Designing a minibinder for a bacterial four-helix bundle

The target is a four-helix bundle protein from the bacterial candidate phyla, possibly one domain of a longer chain. Its binding site is a mostly helical surface with adjoining loops, where aromatic and aliphatic side chains lie among charged ones.

Target sequence: MSNQIQNPNDSKGEPLVPYGASKKRYDLGERTAKFGEEIIEFCQSLPNMLVNRPLINQLVRAGTSIGANYMEADGAESKKDFQHKISIAKKESKETMHWLRMVAKANPAKQEKCRTLWKEAHEFTLIFSSILKKKK

The binder has 63 residues and forms two helices joined by a loop.

Starting binder: EKLKELIKDFEEDLPEELKNAVEEYEEYKKEGIKEDLEDLLRKAFRNAIDAFIVKLKAEIKFQ

The two are predicted to dock like this:
Amino acid sequence: MSNQIQNPNDSKGEPLVPYGASKKRYDLGERTAKFGEEIIEFCQSLPNMLVNRPLINQLVRAGTSIGANYMEADGAESKKDFQHKISIAKKESKETMHWLRMVAKANPAKQEKCRTLWKEAHEFTLIFSSILKKKK
Amino acid sequence: EKLKELIKDFEEDLPEELKNAVEEYEEYKKEGIKEDLEDLLRKAFRNAIDAFIVKLKAEIKFQ
């Protein structure tokens, strides 16, 4: 007699809104914070090699600074301060892409994860550029 | 008035994001990289909306 497994997901399996992406509430603060967490987890997975130590230091700093500067922009006291903090978050996103390229070179087995993180950092540069962009 | 300007900005930005996603997809195909066009388009919508919400919040705060 086969089991009758009560799948807890049956009652929670309602479709996402928009389809498949609704869990993302368009919260850039949460998105950048989660990216920083993923960077930390990734760096913890890297082999304990001498070349990785300075790379990890730089990647963790830059990768976690994206969300930190965004949160400062979110709390800004003036429009000028807001724009300045967004520009720093953009700069840190670009720097994160660089360090991911360096880590990928030093750790060929980790190339796919580096590429995934690199793509998200690149998306941040585009988003921050859009926020800073004046009307055409 | 400023909020109407943000809506106009979004109306101009979204087609560009979608166009860039299609171009990115075609570049991936040329490089032999498998990528799902639907995923790229969904990301483009998300990016445009994320930027719009941030701009809207800033406009309300500093109005």

Every structure here, and every gain, loss or lack of change in binding, is computed rather than measured. Swaps are always in the binder, and each variant is compared with the parent, the best design up to that point.

1. After I49F, does the binder bind the target more or less avidly? Prediction: less avidly, it seems. In the binder's second helix, I49 rests against target Y26. Phenylalanine makes no lasting contact, and binder D50 also leaves that tyrosine, while binder K43 loses its salt bridge to target E120. The rigid ring may fit here less well than an aliphatic chain. The starting design remains the parent.

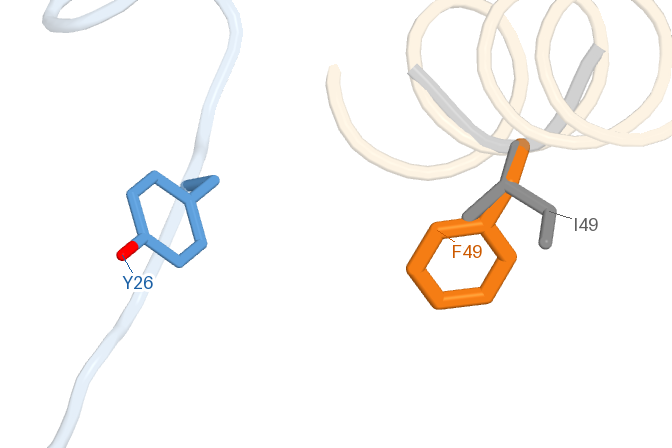
I49F beside target Y26, with the old side chain in gray, the new one in orange and the target residue in blue. Dashes in these pictures mark polar contacts in a single prediction; the description keeps to bonds found in a majority of the models.

2. What happens to binding in the A51V variant? Prediction: it likely goes up. Alanine at this second-helix position only grazes target I127, S130 and I131, whereas valine nestles against them. Its extra methyl groups probably fill a gap over a largely nonpolar patch. Binder Y28 also gains a hydrogen bond to target K119. A51V is carried forward.

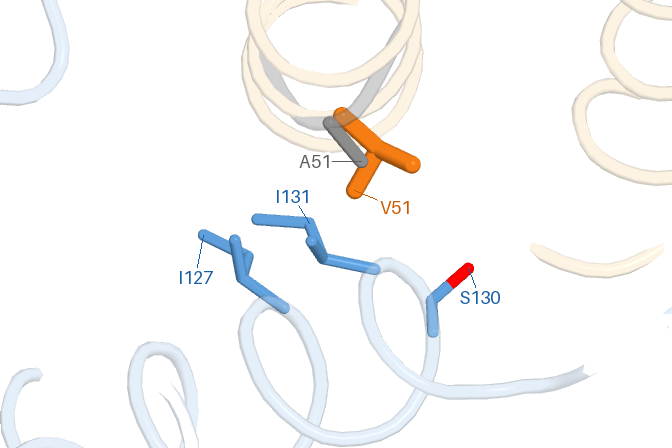
A51V with target I127, S130 and I131.

3. Does the variant with I33S and V54I lose affinity for the target? Prediction: yes, affinity is lost. Serine gives up the binder loop's faint contact with target R115. Isoleucine keeps valine's partners, target L28, Y70, F82 and I131, but salt bridges from binder D50 and K57 to target R31 and D74 disappear. Extra bulk may displace these neighbors, though the swaps cannot be judged separately. Both are dropped.

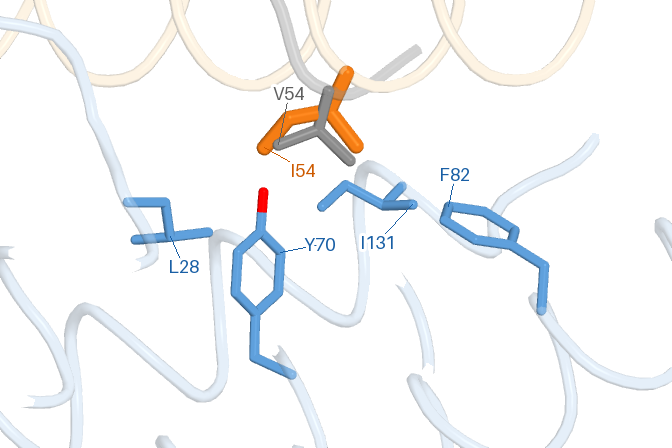
V54I with target L28, Y70, F82 and I131.

4. After E12I, I33V and K55F, is the target bound more or less avidly? Prediction: far less avidly. Binder position 12 loses its salt bridge to target K135, and position 33 no longer brushes target R115. Binder K55 hydrogen-bonds to the backbone of target S130 and lies against I131, whereas phenylalanine meets target K134 instead. Any of these changes could contribute, and the parent stands.

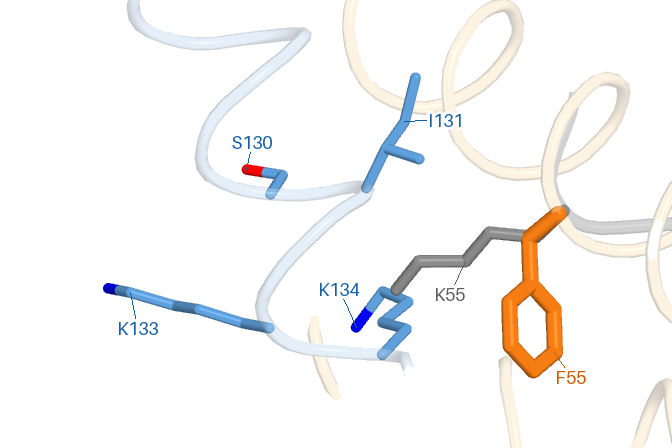
K55F with target S130, I131, K133 and K134.

5. What happens to binding in the E17Y variant? Prediction: it likely stays put. E17, in the binder's first helix, has no stable partner on the target, and tyrosine only just reaches target S130. So light a touch probably buries too little surface to matter. The parent is unchanged.

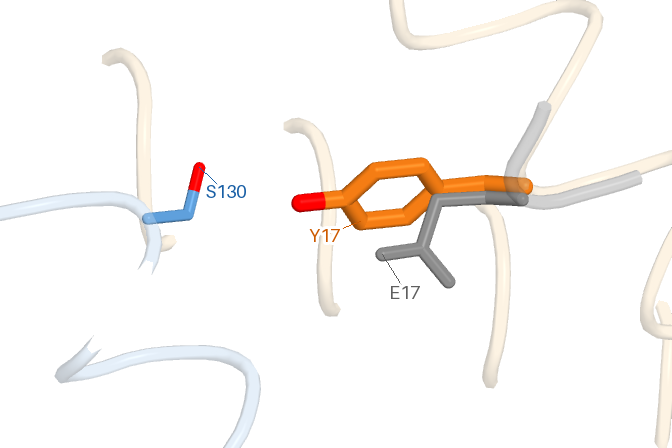
E17Y with target S130.

6. Does the D13A variant lose affinity for the target? Prediction: no, affinity is preserved. Alanine removes a salt bridge between the binder's first helix and target K135. Exposed charge pairs often add little because water solvates the separated charges well, which may be the case here. With no predicted gain, the swap is not kept.

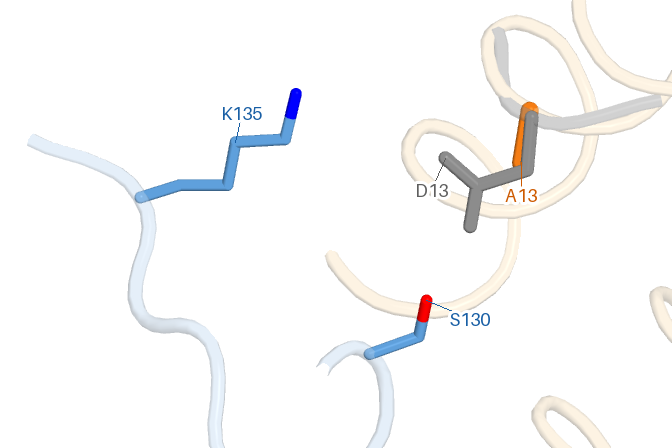
D13A with target S130 and K135.

7. After E12W, D50V and F62Q, does the binder hold the target more or less avidly? Prediction: much less avidly, it seems. Binder F62 spreads across target A76, E77, S78, K79 and F82, while glutamine retains only K79. Valine at 50 trades a salt bridge with target R31 for packing against target Y26 and L28, and tryptophan at 12 forfeits the bridge to target K135. Lost aromatic packing and lost charge pairs may both count. None of the swaps is kept.

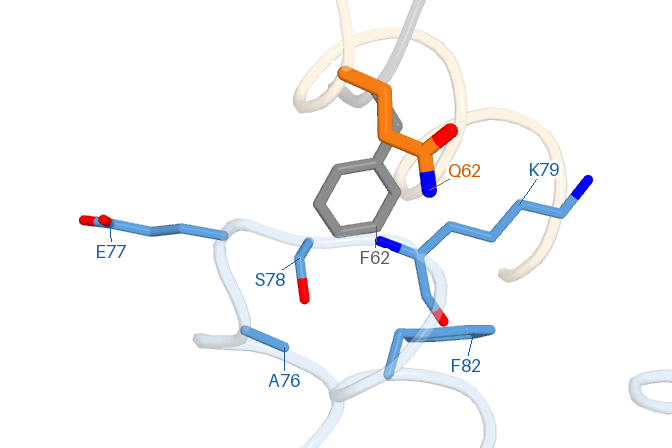
F62Q with target A76, E77, S78, K79 and F82.

8. What happens to binding with Y28D, D50Y and K61S? Prediction: it likely goes down. Tyrosine at 50 lies against target Y26, D27, L28 and R31, but cannot form aspartate's salt bridge. Binder position 28 lets go of target K119, and serine at 61 lacks lysine's hydrogen bonds to the backbone of target D74 and A76. Broader packing apparently fails to offset the combined losses, so the parent stays.

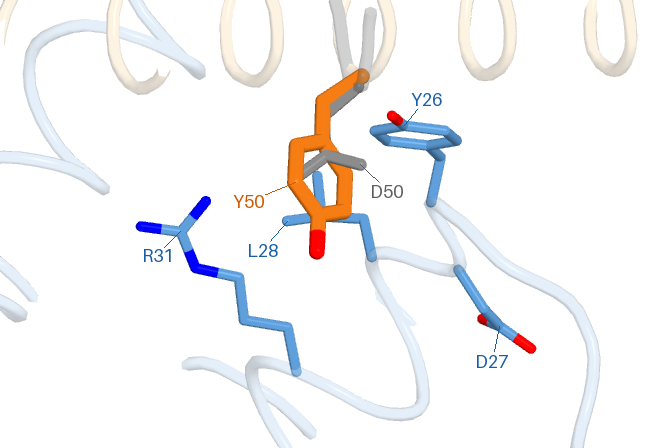
D50Y with target Y26, D27, L28 and R31.

9. Does the variant with E26K, K43R and I49M lose affinity? Prediction: no, it gains affinity. Arginine at 43 turns simple contact with target E123 into a salt bridge and lies along target K119, despite their like charges. Flexible methionine at 49 stays against target Y26, which binder F45 now joins. Binder position 26 has no lasting contact before or after. Binder E24 gains a bridge to target K119, while binder N47 loses its hydrogen bond to target E123. No swap can take sole credit, and all three enter the parent.

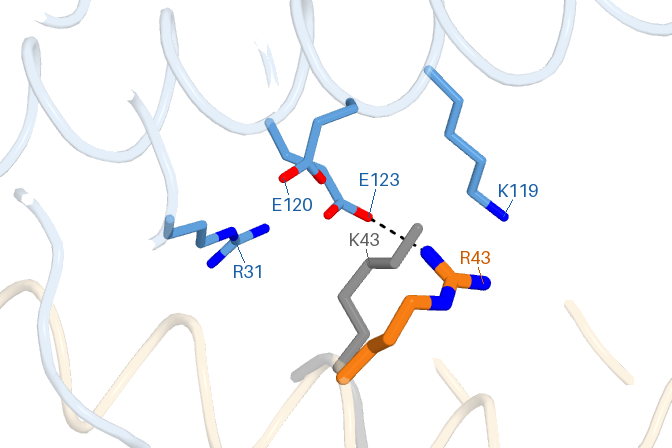
K43R with target R31, K119, E120 and E123.

10. After E24A, does the binder bind more or less avidly? Prediction: less avidly. Alanine erases the salt bridge from this first-helix position to target K119, and binder Y28 loses its hydrogen bond to the same lysine. E35 in the binder's loop pairs with that lysine instead, but apparently does not make up the difference. The parent keeps E24.

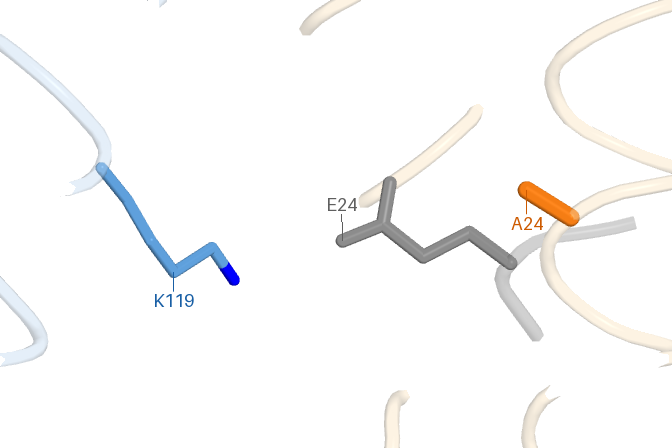
E24A with target K119.

11. What happens to binding in the L40E variant? Prediction: it likely falls. Binder L40, in the second helix, only skims target K119. Glutamate forms a salt bridge there, but binder E24 loses its own, and binder I53 slips off target Y26. The new pair seems merely to replace an existing one, at the cost of a helix-friendly leucine. The swap is discarded.

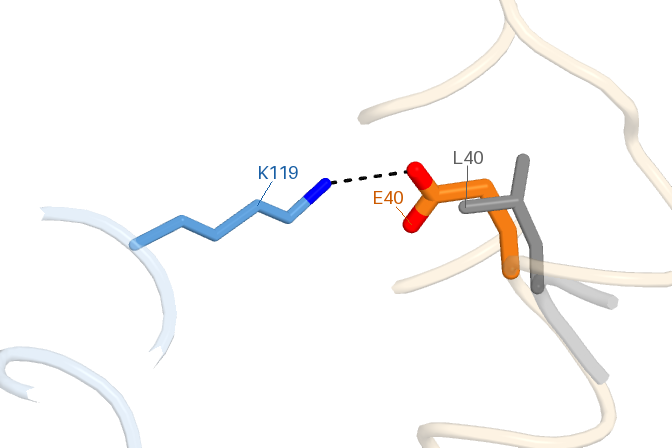
L40E with target K119.

12. Does the variant with R46N and K61I lose affinity? Prediction: yes, a great deal is lost. Binder R46 lies against target Y26 and R31, whereas the shorter asparagine hardly reaches the tyrosine. Isoleucine at 61 has no side-chain donor for the backbone of target D74 and A76, and binder K57 also loses its bridge to D74. Either swap could be costly, and neither is kept.

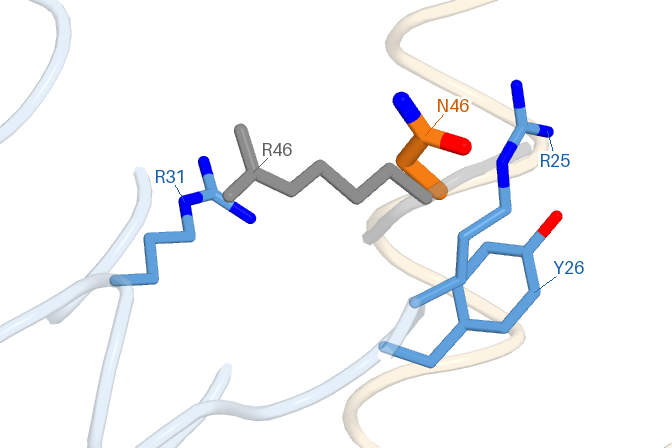
R46N with target R25, Y26 and R31.

13. After E24K, F45Y and K57D, is the target bound more or less avidly? Prediction: less avidly, it seems. Lysine at 24 abandons the salt bridge with target K119, and aspartate at 57 replaces attraction to target D74 with repulsion. Either ring at 45 touches target Y26, so the charge reversals are the likelier cause, in keeping with E24A. The parent stands.

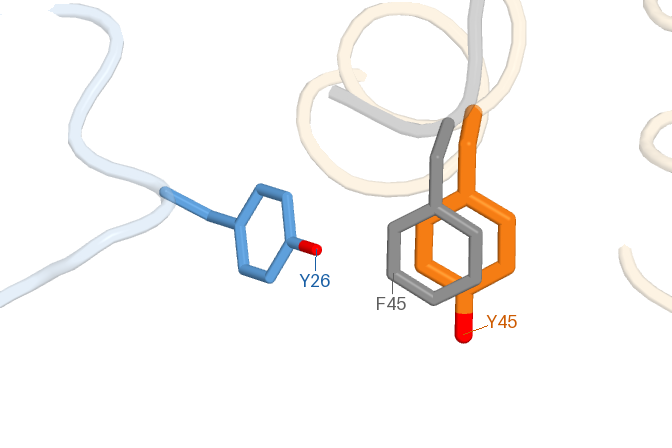
F45Y with target Y26.

14. What happens to binding in the K55R variant? Prediction: it likely holds steady. Arginine preserves this second-helix position's charge and its packing against target I131, but not the hydrogen bond to the backbone of target S130. That bond therefore looks dispensable, at least when a long basic side chain remains. The parent retains lysine.

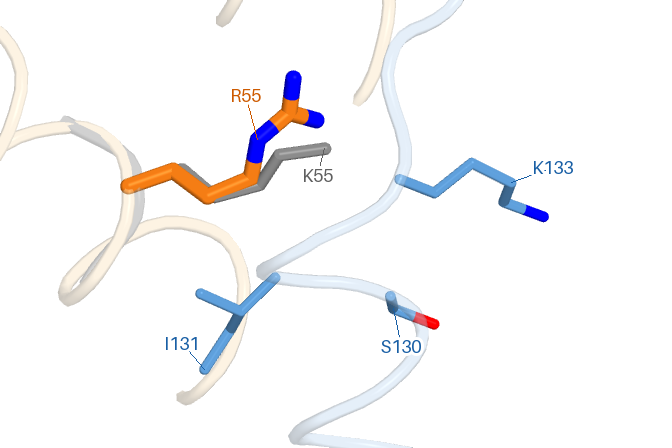
K55R with target S130, I131 and K133.

15. Does the variant with R46L and I53L lose affinity? Prediction: yes, and the loss is large. Leucine at 53 still meets target Y26, but leucine at 46 only brushes it and leaves target R31. Binder F45 also parts from the tyrosine. Together with variant 12, this suggests that arginine's reach and flat guanidinium group matter despite the nearby positive charge, although binder R46 is never swapped alone. Both swaps are dropped.

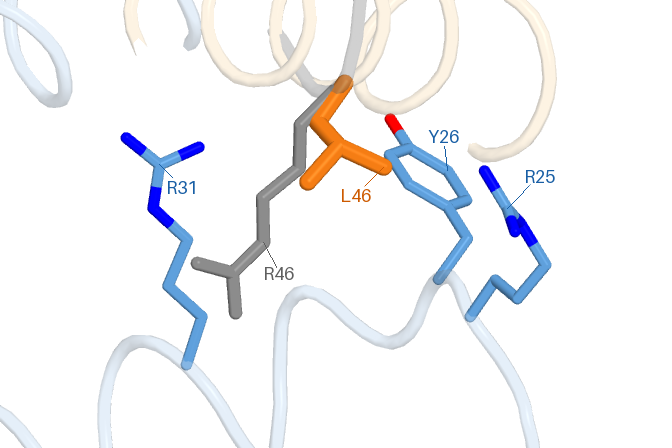
R46L with target R25, Y26 and R31.

16. After E17Y and N20I, does the binder bind more or less avidly? Prediction: more avidly, it seems. Neither original first-helix residue holds a contact with the target. Now both new side chains press against target L126, and the tyrosine hydrogen-bonds to that residue's backbone and to target S130. Since E17Y alone looks neutral on an earlier parent, isoleucine may supply the gain itself or help seat the ring. Both swaps are kept.

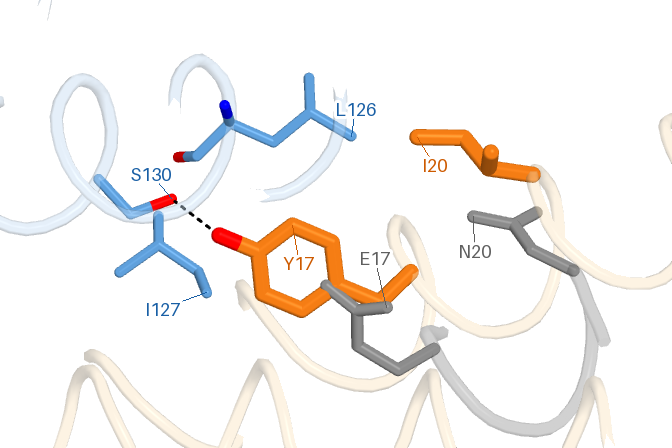
E17Y and N20I with target L126, I127 and S130.

The best design overall is variant 16, which carries E17Y, N20I, E26K, K43R, I49M and A51V. It is predicted to bind far better than the starting design, and its interface is modelled with confidence.

Final binder: EKLKELIKDFEEDLPEYLKIAVEEYKEYKKEGIKEDLEDLLRRAFRNAMDVFIVKLKAEIKFQ

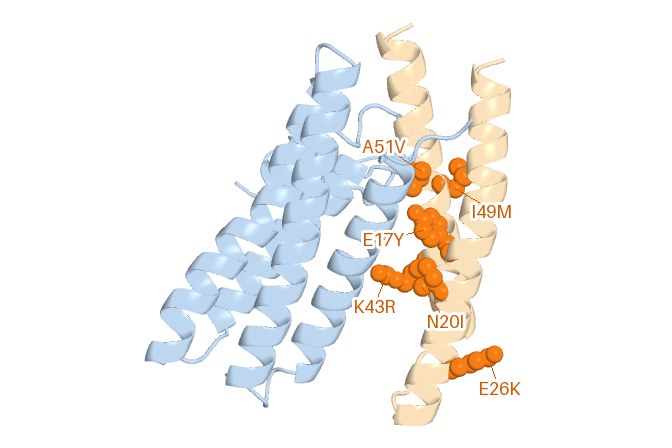
The final complex, with the target in pale blue, the binder in pale orange and the side chains that differ from the start as orange spheres.

The predictions favor a binder whose second helix carries most of the interface. Valine suits binder position 51, against target I127, S130 and I131. Around target Y26, they favor isoleucine or methionine at binder position 49 and, on the evidence of combined swaps, arginine at 46. Combined swaps also support keeping binder V54 and F62 for nonpolar packing around target F82, and binder K61 for bonding to the target's backbone.

The favored designs match charges too, with binder E24 facing target K119, binder R43 facing target E123, binder D50 facing target R31 and binder K57 facing target D74. On the binder's first helix, Y17 and I20 together extend the interface over target L126. Position 13 tolerates alanine, and position 55 accepts either lysine or arginine. The predictions argue against phenylalanine at 49, removing the acid at 24 or adding a competing one at 40. Less directly, they also discourage shortening 46 or 61, giving up the ring at 62 and reversing the charge of a paired residue.